# Notebook: a three-helix minibinder against a PqqD family protein

The target is a PqqD family protein from Bacteroidales, possibly one domain of a longer chain. The best-known member, PqqD, is a peptide chaperone in the biosynthesis of the cofactor PQQ. The site poses a mixed chemical problem. The target's I12, V17, V19, L25, V26, F28 and M31 offer greasy surface that a binder can cover with nonpolar side chains. Charged residues (K8, R10, E11, E15, E21, D22) stand among them and need either a partner or access to water. The turn at C13 and the loop from V26 to S33 also expose backbone that can take part in hydrogen bonds.

Target sequence: MKIADGFKLREICGEYVVVPEDARLVNFNKMLSLNGTAAFLWKSVCDKEFELDTLADLLVEEYEIDRKIALSDARALLDKWIEIGVIVD

The binder has 93 residues. In the starting model, helix 1 and helix 3 made most of the contacts, and helix 2 reached the target through a single residue.

Starting binder sequence: NNLSEGTLSEKDAALFVEMAQYFKIIAEKMIEEAKKKGEKSLSKEQQELVQNRIEFSESIEKYQKGDRSPELVRKIKRLFRRILRLIAKIFHN

Predicted complex (target, then binder):
């Protein structure tokens, strides 16, 4: 899977925000705020194919957390990204 | 701290000007559609989002006209953060 084209991560007033590159009206109803962990993952995979295990491995490596916890957190994050519509196959 | 909260970077200001145009259009469309369908078409959270988008756009207009007061800039940032939280509540759970 990969992050769809047309979305960019920006830092705005101390917030990590995913915004559409195209300034069309519909896209601004779908702005997504990311915490620091989610922003790290987005930056790590925004230009390549990845799997759930890719996200979990990045979390283990960066934060030195248990892989079960990393997999659970990565699953929850990925489910949100799929729901919002920023993930494509 | 308070001084950085009272100013906008050129990058953030340019983005906020762009966003303000779209926020105003979106808010006006939502109000117009609610009038056609009755008041029950918008939730309280959706009504708050409309109001905050209008206030954001009006505040950005003042900023564009030269108002650089720290109070205005802090209001703009508070409105932006409220808009983000309302979007998350309405659309992202």
């Amino acid at each position: 899977m990969k992050i769809a084209d047309g979305f960019k991560l920006r830092e705005i007033c101390g917030e990590y925000v995913v915004v559409p590159e195209d300034a069309r009206l519909v896209n601004f109803n779908k702005m997504l705020s990311l915490n620091g962990t989610a922003a790290f993952l987005w930056k790590s995979v925004c230009d390549k194919e990845f799997e759930l295990d890719t996200l979990a491995d990045l979390l283990v490596e960066e934060y030195e957390i248990d892989r079960k916890i990393a997999l659970s957190d990565a699953r929850a994050l990925l489910d949100k990204w799929i729901e919002i519509g920023v993930i494509v196959d | 701290n308070n001084l950085s909260e009272g100013t906008l970077s050129e990058k953030d200001a340019a983005l906020f000007v762009e966003m303000a145009q779209y926020f105003k259009i979106i808010a006006e469309k939502m109000i117009e559609e609610a009038k056609k369908k009755g008041e029950k078409s918008l939730s309280k959270e959706q009504q708050e989002l409309v109001q905050n988008r209008i206030e954001f756009s009006e505040s950005i207009e003042k900023y564009q006209k030269g108002d650089r007061s720290p109070e205005l800039v802090r209001k703009i940032k508070r409105l932006f953060r409220r808009i983000l939280r309302l979007i998350a509540k309405i659309f992202h759970n």

No binder described here was ever made or tested; the structures and the effects on binding are all computer predictions. Each round was compared with the best design so far, and a variant was carried forward only if it was predicted to bind better.

## Helix 2 and the middle of helix 3

Round 1 joined two helix 2 substitutions, E45N/R53Q. E45 had no steady contact with the target, while R53 hydrogen-bonded to the target's N29. In the E45N/R53Q variant, the binder's hold on the target was predicted to be stronger, and it became the best design so far. Neither new side chain touched the target steadily. Instead the whole pose shifted: the binder's E18 formed a salt bridge with the target's K8, and Y22 reached V19 and V26. The gain probably came from this resettling, but the pair can't be separated.

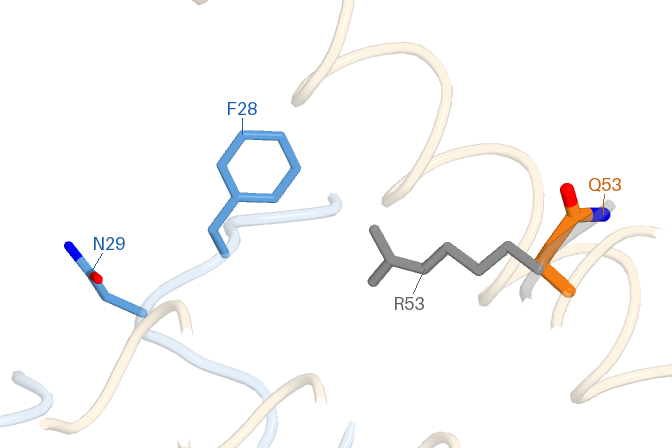
Close-up of R53Q, with the old side chain in gray, the new one in orange and the target's F28 and N29 in blue. The close-ups each come from a single predicted structure, whose polar contacts are dashed; only those that persist from model to model count as bonds in the text.

Round 2 tried F80Y in helix 3. F80 lay against the target's I12 and E15. The interaction made by the F80Y variant was predicted to lose strength against the running best, so F80 stayed. Y80 kept both neighbors, and the backbone of the binder's H92 gained a hydrogen bond to the target's K80. A likely cost was the added hydroxyl, which is polar and found no hydrogen bond to the target.

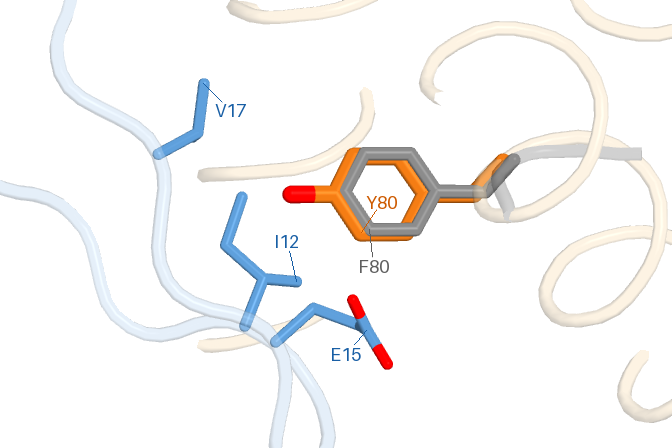
Close-up of F80Y with the target's I12, E15 and V17.

Round 3 moved to the far end of helix 1 with E33L. Despite its charge, E33 was resting against the ring of the target's F28. With E33L made, binding to the target was likely to be comparable, and the substitution was not carried forward. L33 lost steady contact with F28. The contact E33 had made was perhaps worth little, since losing it changed so little.

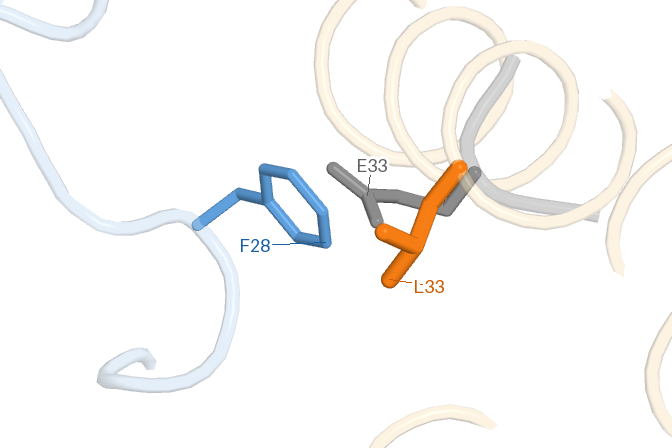
Close-up of E33L with the target's F28.

Round 4 paired F23Y in helix 1 with F80L in helix 3. F23 touched the target's M31, and F80 again covered I12 and E15. If the binder took on F23Y/F80L, its engagement with the target would likely be severely impaired, so both phenylalanines stayed. The model did not settle on a trustworthy placement for this variant, so there are no new contacts to interpret, and the pair alone can't show which substitution did the harm.

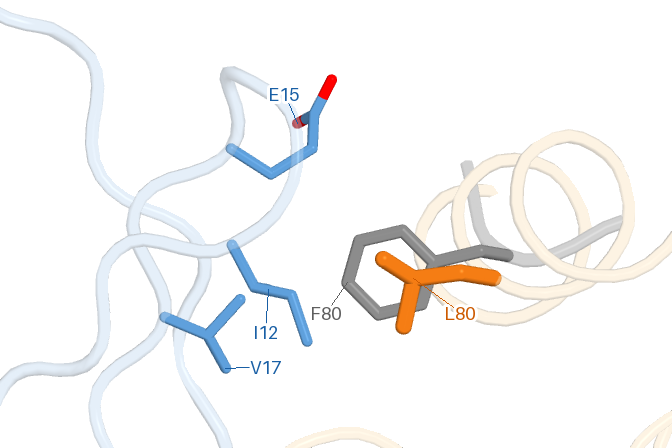
Close-up of F80L with the target's I12, E15 and V17.

## Helix 1 against the F28 loop, helix 3 against the V17 strand

Round 5 tested I26Y in helix 1. I26 sat among three nonpolar target residues: V26, F28 and M31. As for I26Y, the binder was predicted to end up binding about as well as before, and I26 was kept. Y26 held on to F28 but gave up V26 and M31. Elsewhere the binder's F91 picked up N29, while K29 left F28. The extra aromatic surface seems to have brought no net gain.

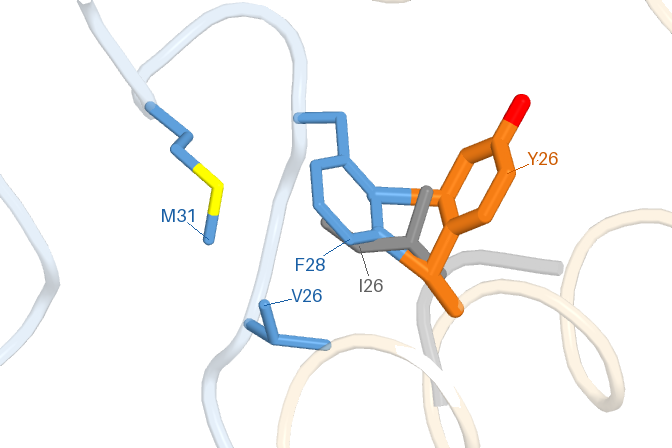
Close-up of I26Y with the target's V26, F28 and M31.

Round 6 combined L84R and F91L, both in helix 3. L84 covered the target's V17 and the nearby part of E15, and F91 lay against F28. According to the structural model, L84R/F91L decreased binding to the target, and neither was carried forward. R84 did form a salt bridge with E15 and a hydrogen bond to S33, but it lost V17. L91 made only a marginal contact with N29, and the binder's I25, K29 and F80 each lost a contact too. The new polar bonds apparently did not repay the lost nonpolar contact, though the two substitutions can't be told apart.

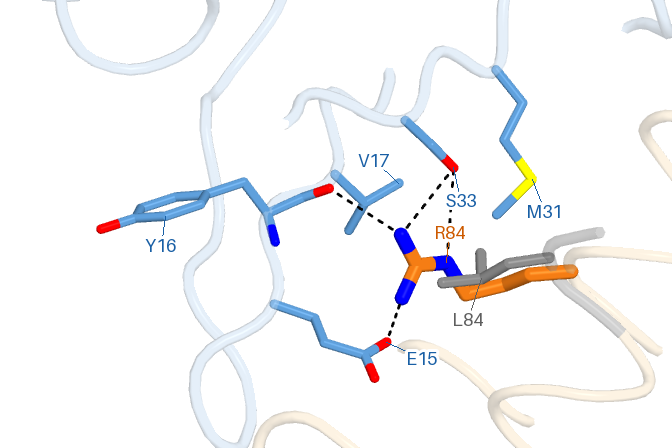
Close-up of L84R with the target's E15, Y16, V17, M31 and S33.

Round 7 enlarged a helix 1 residue with L15F. L15 packed against the target's I12 and R10. In the L15F variant, the binder's hold on the target was predicted to be weaker, so L15 remained. F15 touched the same two residues, but its surroundings changed: E18 lost its salt bridge with K8, M19 left I12, and D12 moved from C13 to I12. F80 gained V17, and H92 gained a hydrogen bond to the backbone of N29. The bulkier ring may have pushed its neighbors out of good positions.

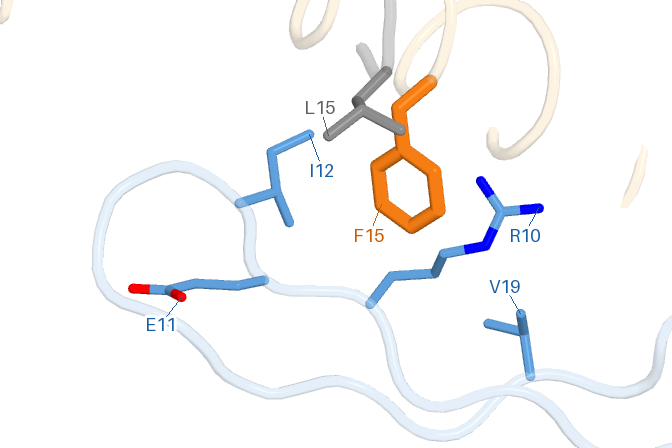
Close-up of L15F with the target's R10, E11, I12 and V19.

Round 8 paired E18L in helix 1 with K77Y in helix 3. E18 formed salt bridges with the target's K8 and R10, and K77 packed against C13. The interaction made by the E18L/K77Y variant was predicted to lose strength against the running best, and the best design stayed as it was. L18 had only a marginal contact with V19, while Y77 still packed against C13. D12 and F16 both left C13, and M19 left I12. Leucine can't pair with two positive charges, which may account for part of the loss.

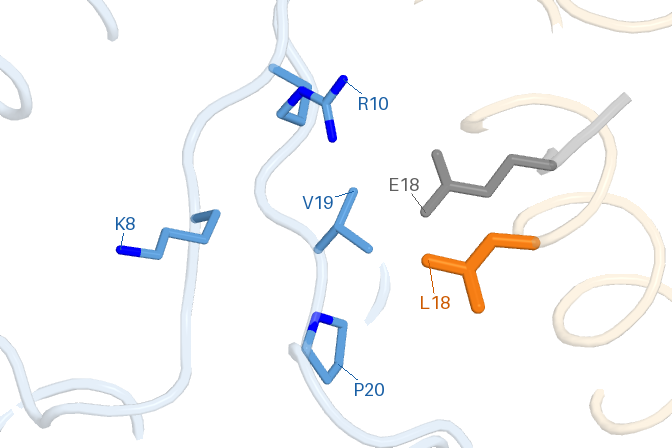
Close-up of E18L with the target's K8, R10, V19 and P20.

## Around the C13 turn

Round 9 changed one helix 1 residue, F16M. F16 packed against the target's I12 and C13. With F16M made, binding to the target was likely to be better, and M16 was carried forward. M16 touched the same two residues, so the contacts don't explain the gain. Methionine is also nonpolar but more flexible than phenylalanine, and may simply fit this spot better.

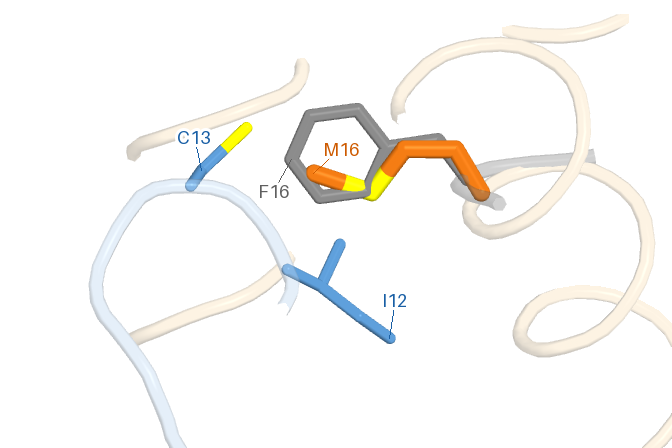
Close-up of F16M with the target's I12 and C13.

Round 10 trimmed the loop ahead of helix 1 with L8A. L8 was at the edge of the interface, just brushing the target's C13. If the binder took on L8A, its engagement with the target would likely be impaired, so L8 was retained. A8 had no steady target contact, and the binder's D12 also lost C13. Alanine's smaller nonpolar surface may matter here, though so slight a contact explains little by itself.

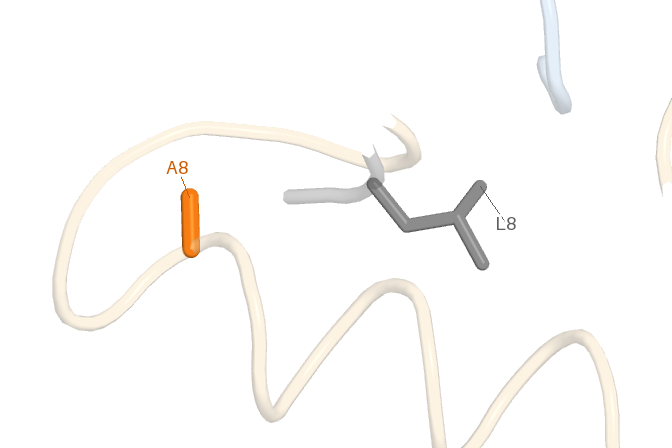
Close-up of L8A, with the old binder laid onto the new pose; no target residue is close enough to be drawn.

Round 11 returned to the end of helix 1 with E33R, which reverses the charge. E33 was again lying against the target's F28. As for E33R, the binder was predicted to end up binding about as well as before, and E33 stayed. R33 kept the contact with F28. Since F28 is uncharged, the sign of the charge beside it may matter little.

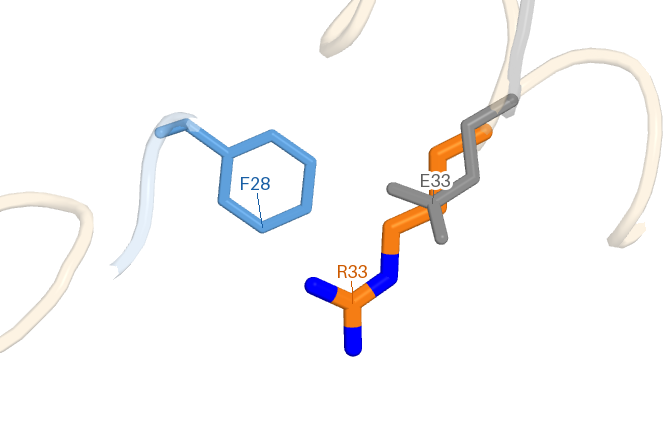
Close-up of E33R with the target's F28.

Round 12 tested F80L on its own. F80 was still covering the target's I12 and E15. According to the structural model, F80L decreased binding to the target, so F80 stayed. L80 kept both contacts, but the binder's R81 lost its hydrogen bond to the backbone of C13. Leucine is nonpolar but lacks the flat aromatic ring, which may be what this position needs.

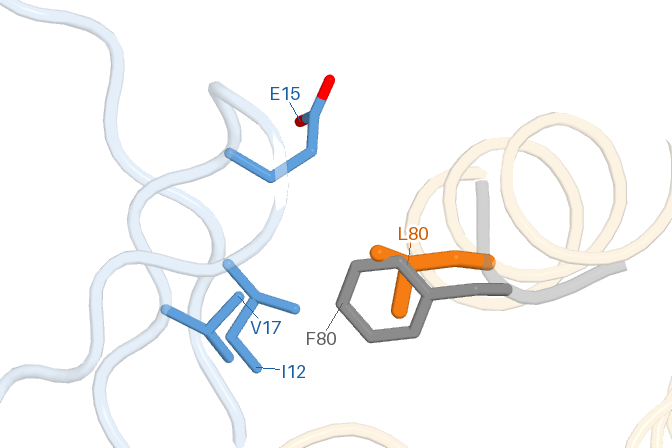
Close-up of F80L with the target's I12, E15 and V17.

## The central stripe of helix 1 and its partners in helix 3

Round 13 joined M19Y and K29M, both in helix 1. M19 packed against the target's I12, V19 and M31. K29 hydrogen-bonded to the backbone of V26 and lay along F28. In the M19Y/K29M variant, the binder's hold on the target was predicted to be much weaker, and neither was carried forward. Y19 held I12 and V19 and exchanged M31 for V17; M29 had no steady contact. The binder's Y22 and I25 both moved from V26 to F28. Methionine can't replace lysine's hydrogen bond, a plausible part of the loss, but the effects of the two are not separated.

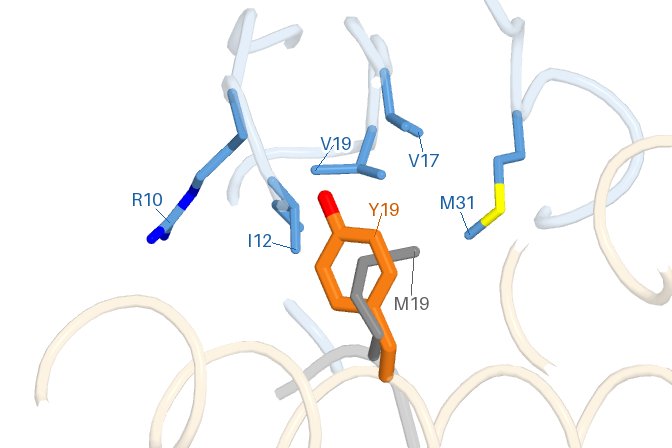
Close-up of M19Y with the target's R10, I12, V17, V19 and M31.

Round 14 cut back two large side chains with Y22A in helix 1 and L84S in helix 3. Y22 spanned the target's V19, V26 and M31, and L84 covered E15 and V17. The interaction made by the Y22A/L84S variant was predicted to lose a great deal of strength against the running best, so both originals stayed. A22 only grazed A23, and S84 only grazed M31. I25, I26 and K29 all lost their hold on V26. The likely reason is the nonpolar surface given up at two places at once.

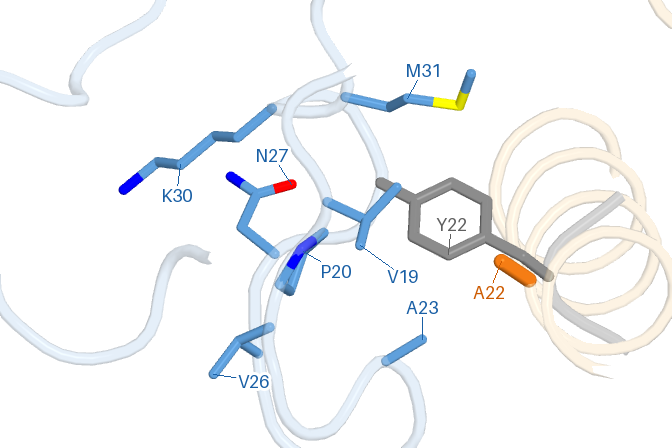
Close-up of Y22A with the target's V19, P20, A23, V26, N27, K30 and M31.

Round 15 replaced two charged residues, with D12F in helix 1 and R81V in helix 3. D12 packed against the target's C13. R81 hydrogen-bonded to the backbone of C13 and formed a salt bridge with E15. With D12F/R81V made, binding to the target was likely to be much poorer, and the best design was unchanged. F12 found no steady contact, and V81 only skimmed C13 and E15. Valine can make neither of arginine's polar bonds, a probable contributor, though D12F may share the blame.

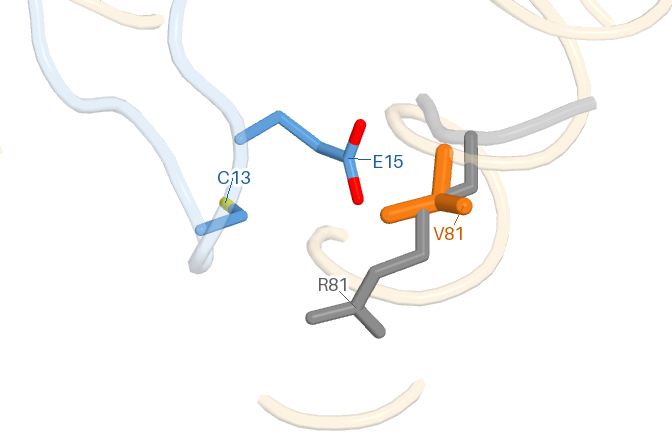
Close-up of R81V with the target's C13 and E15.

Round 16 removed a side chain altogether with I26G. I26 was still packed among the target's V26, F28 and M31. If the binder took on I26G, its engagement with the target would likely be greatly enhanced, and G26 was carried forward. G26 itself barely met V26 and F28. Around it, Y22 gained a hydrogen bond to the backbone of E21, K29 gained one to the backbone of R24, and A27 packed against F28. Less bulk at position 26 may have let these neighbors settle better, although glycine usually makes a helix less stable.

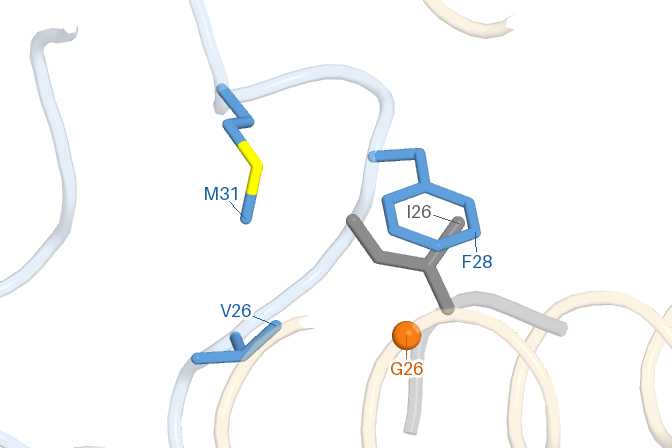
Close-up of I26G with the target's V26, F28 and M31.

## Position 22 and the loop before helix 1

Round 17 combined Q21K and Y22I in helix 1. Q21 made only a marginal contact with the target's A23. Y22 now touched V19, P20, A23, V26 and M31, and hydrogen-bonded to K8 and to the backbone of P20 and E21. As for Q21K/Y22I, the binder was predicted to end up binding about as well as before, so the running best was retained. K21 had no steady contact; I22 kept V19, V26 and M31 without the hydrogen bonds. The remaining nonpolar contact may have been enough, unless Q21K offset a loss.

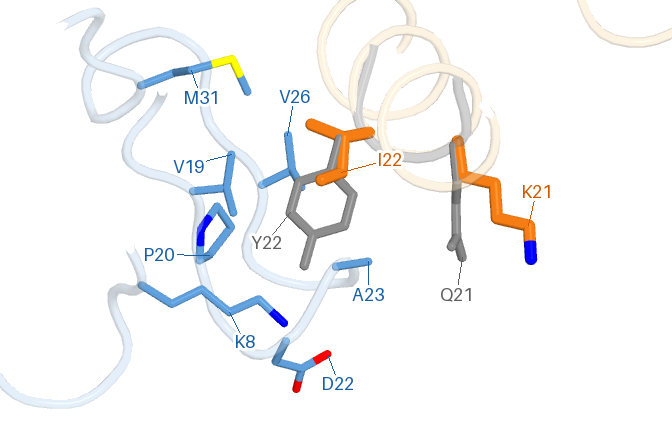
Close-up of Y22I and Q21K with the target's K8, V19, P20, D22, A23, V26 and M31.

Round 18 enlarged the loop residue with L8F. L8 was still only brushing the target's C13. According to the structural model, L8F left binding to the target unaffected, and L8 stayed. F8 did pack against C13, and D12 gained a hydrogen bond to the C13 backbone, but Y22 lost its bond to the backbone of E21. The gains and the loss may have roughly canceled.

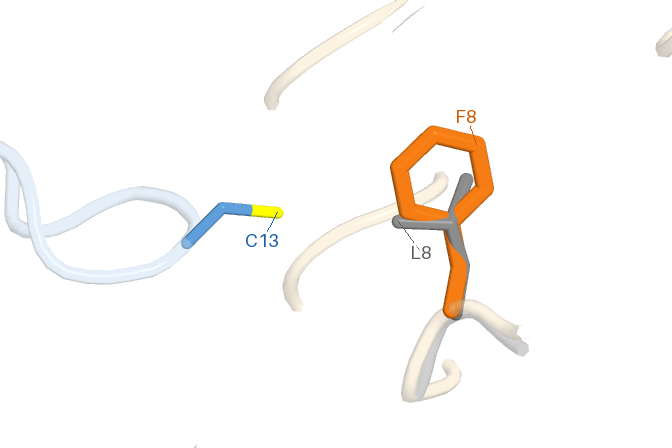
Close-up of L8F with the target's C13.

Round 19 put leucine at two helix 1 positions, M19L/Y22L. M19 packed against the target's I12, V19 and M31, and Y22 made the same broad set of contacts as in round 17. In the M19L/Y22L variant, the binder's hold on the target was predicted to be unchanged, and neither was carried forward. L19 kept only I12, and L22 kept V19 and V26. E18 lost its salt bridge with K8, while K29 gained V26 and F80 gained V17. Both leucines remained nonpolar, which may be why the losses cost so little.

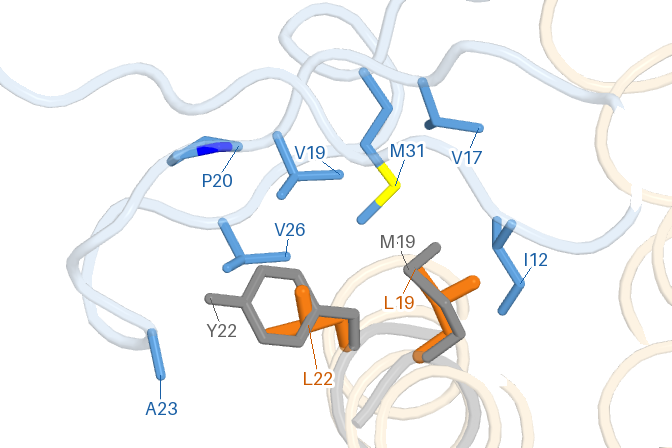
Close-up of Y22L and M19L with the target's I12, V17, V19, P20, A23, V26 and M31.

The best design overall was therefore the one from round 16. It carries E45N, R53Q, F16M and I26G, and is predicted to bind far better than the starting design.

Final binder sequence: NNLSEGTLSEKDAALMVEMAQYFKIGAEKMIEEAKKKGEKSLSKNQQELVQNQIEFSESIEKYQKGDRSPELVRKIKRLFRRILRLIAKIFHN

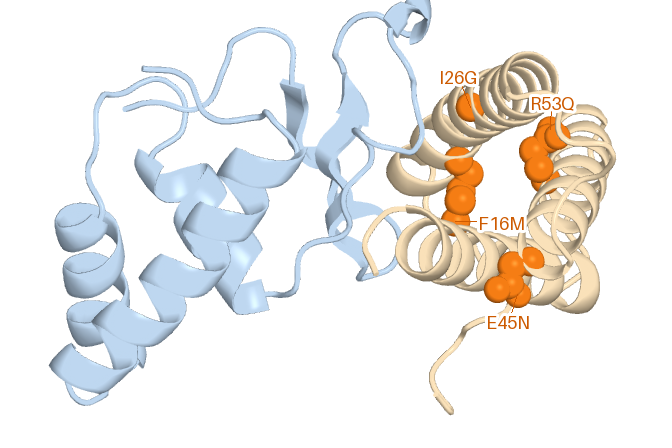
The whole final complex, with the target in pale blue, the binder in pale orange and the side chains that differ from the start as orange spheres.

## What this target wants from a binder

The predictions favor a nonpolar stripe along helix 1, facing the target's I12, V19, V26 and M31. Leucine suited position 15 better than phenylalanine, and methionine suited position 16 better. Position 22 seems to need nonpolar bulk: isoleucine and leucine held up in paired variants, while alanine appeared in a pair that did badly. Position 19 accepted leucine in one pair; tyrosine there came with a large loss, but alongside K29M. At position 26, glycine was strongly favored, and tyrosine merely matched isoleucine.

In helix 3, the predictions favor phenylalanine at position 80, since both tyrosine and leucine were worse alone. Leucine at 84, over V17, looks preferable to arginine or serine, though each was tried only with a partner.

Charge seems useful where it has a definite partner: E18 with K8 and R10, R81 with E15 and the C13 backbone, and K29 with the backbone of the loop. Replacements there did poorly, but always in pairs, so the cost of each remains uncertain. Position 33 tolerated leucine and arginine, and position 8 tolerated phenylalanine but not alanine.

What to avoid, on these predictions, is adding bulk at position 15, shrinking several contact residues together, or trading nonpolar cover for a new polar bond without checking what the neighbors lose. More contacts did not always mean better predicted binding: the largest gain came from removing a side chain that touched the target.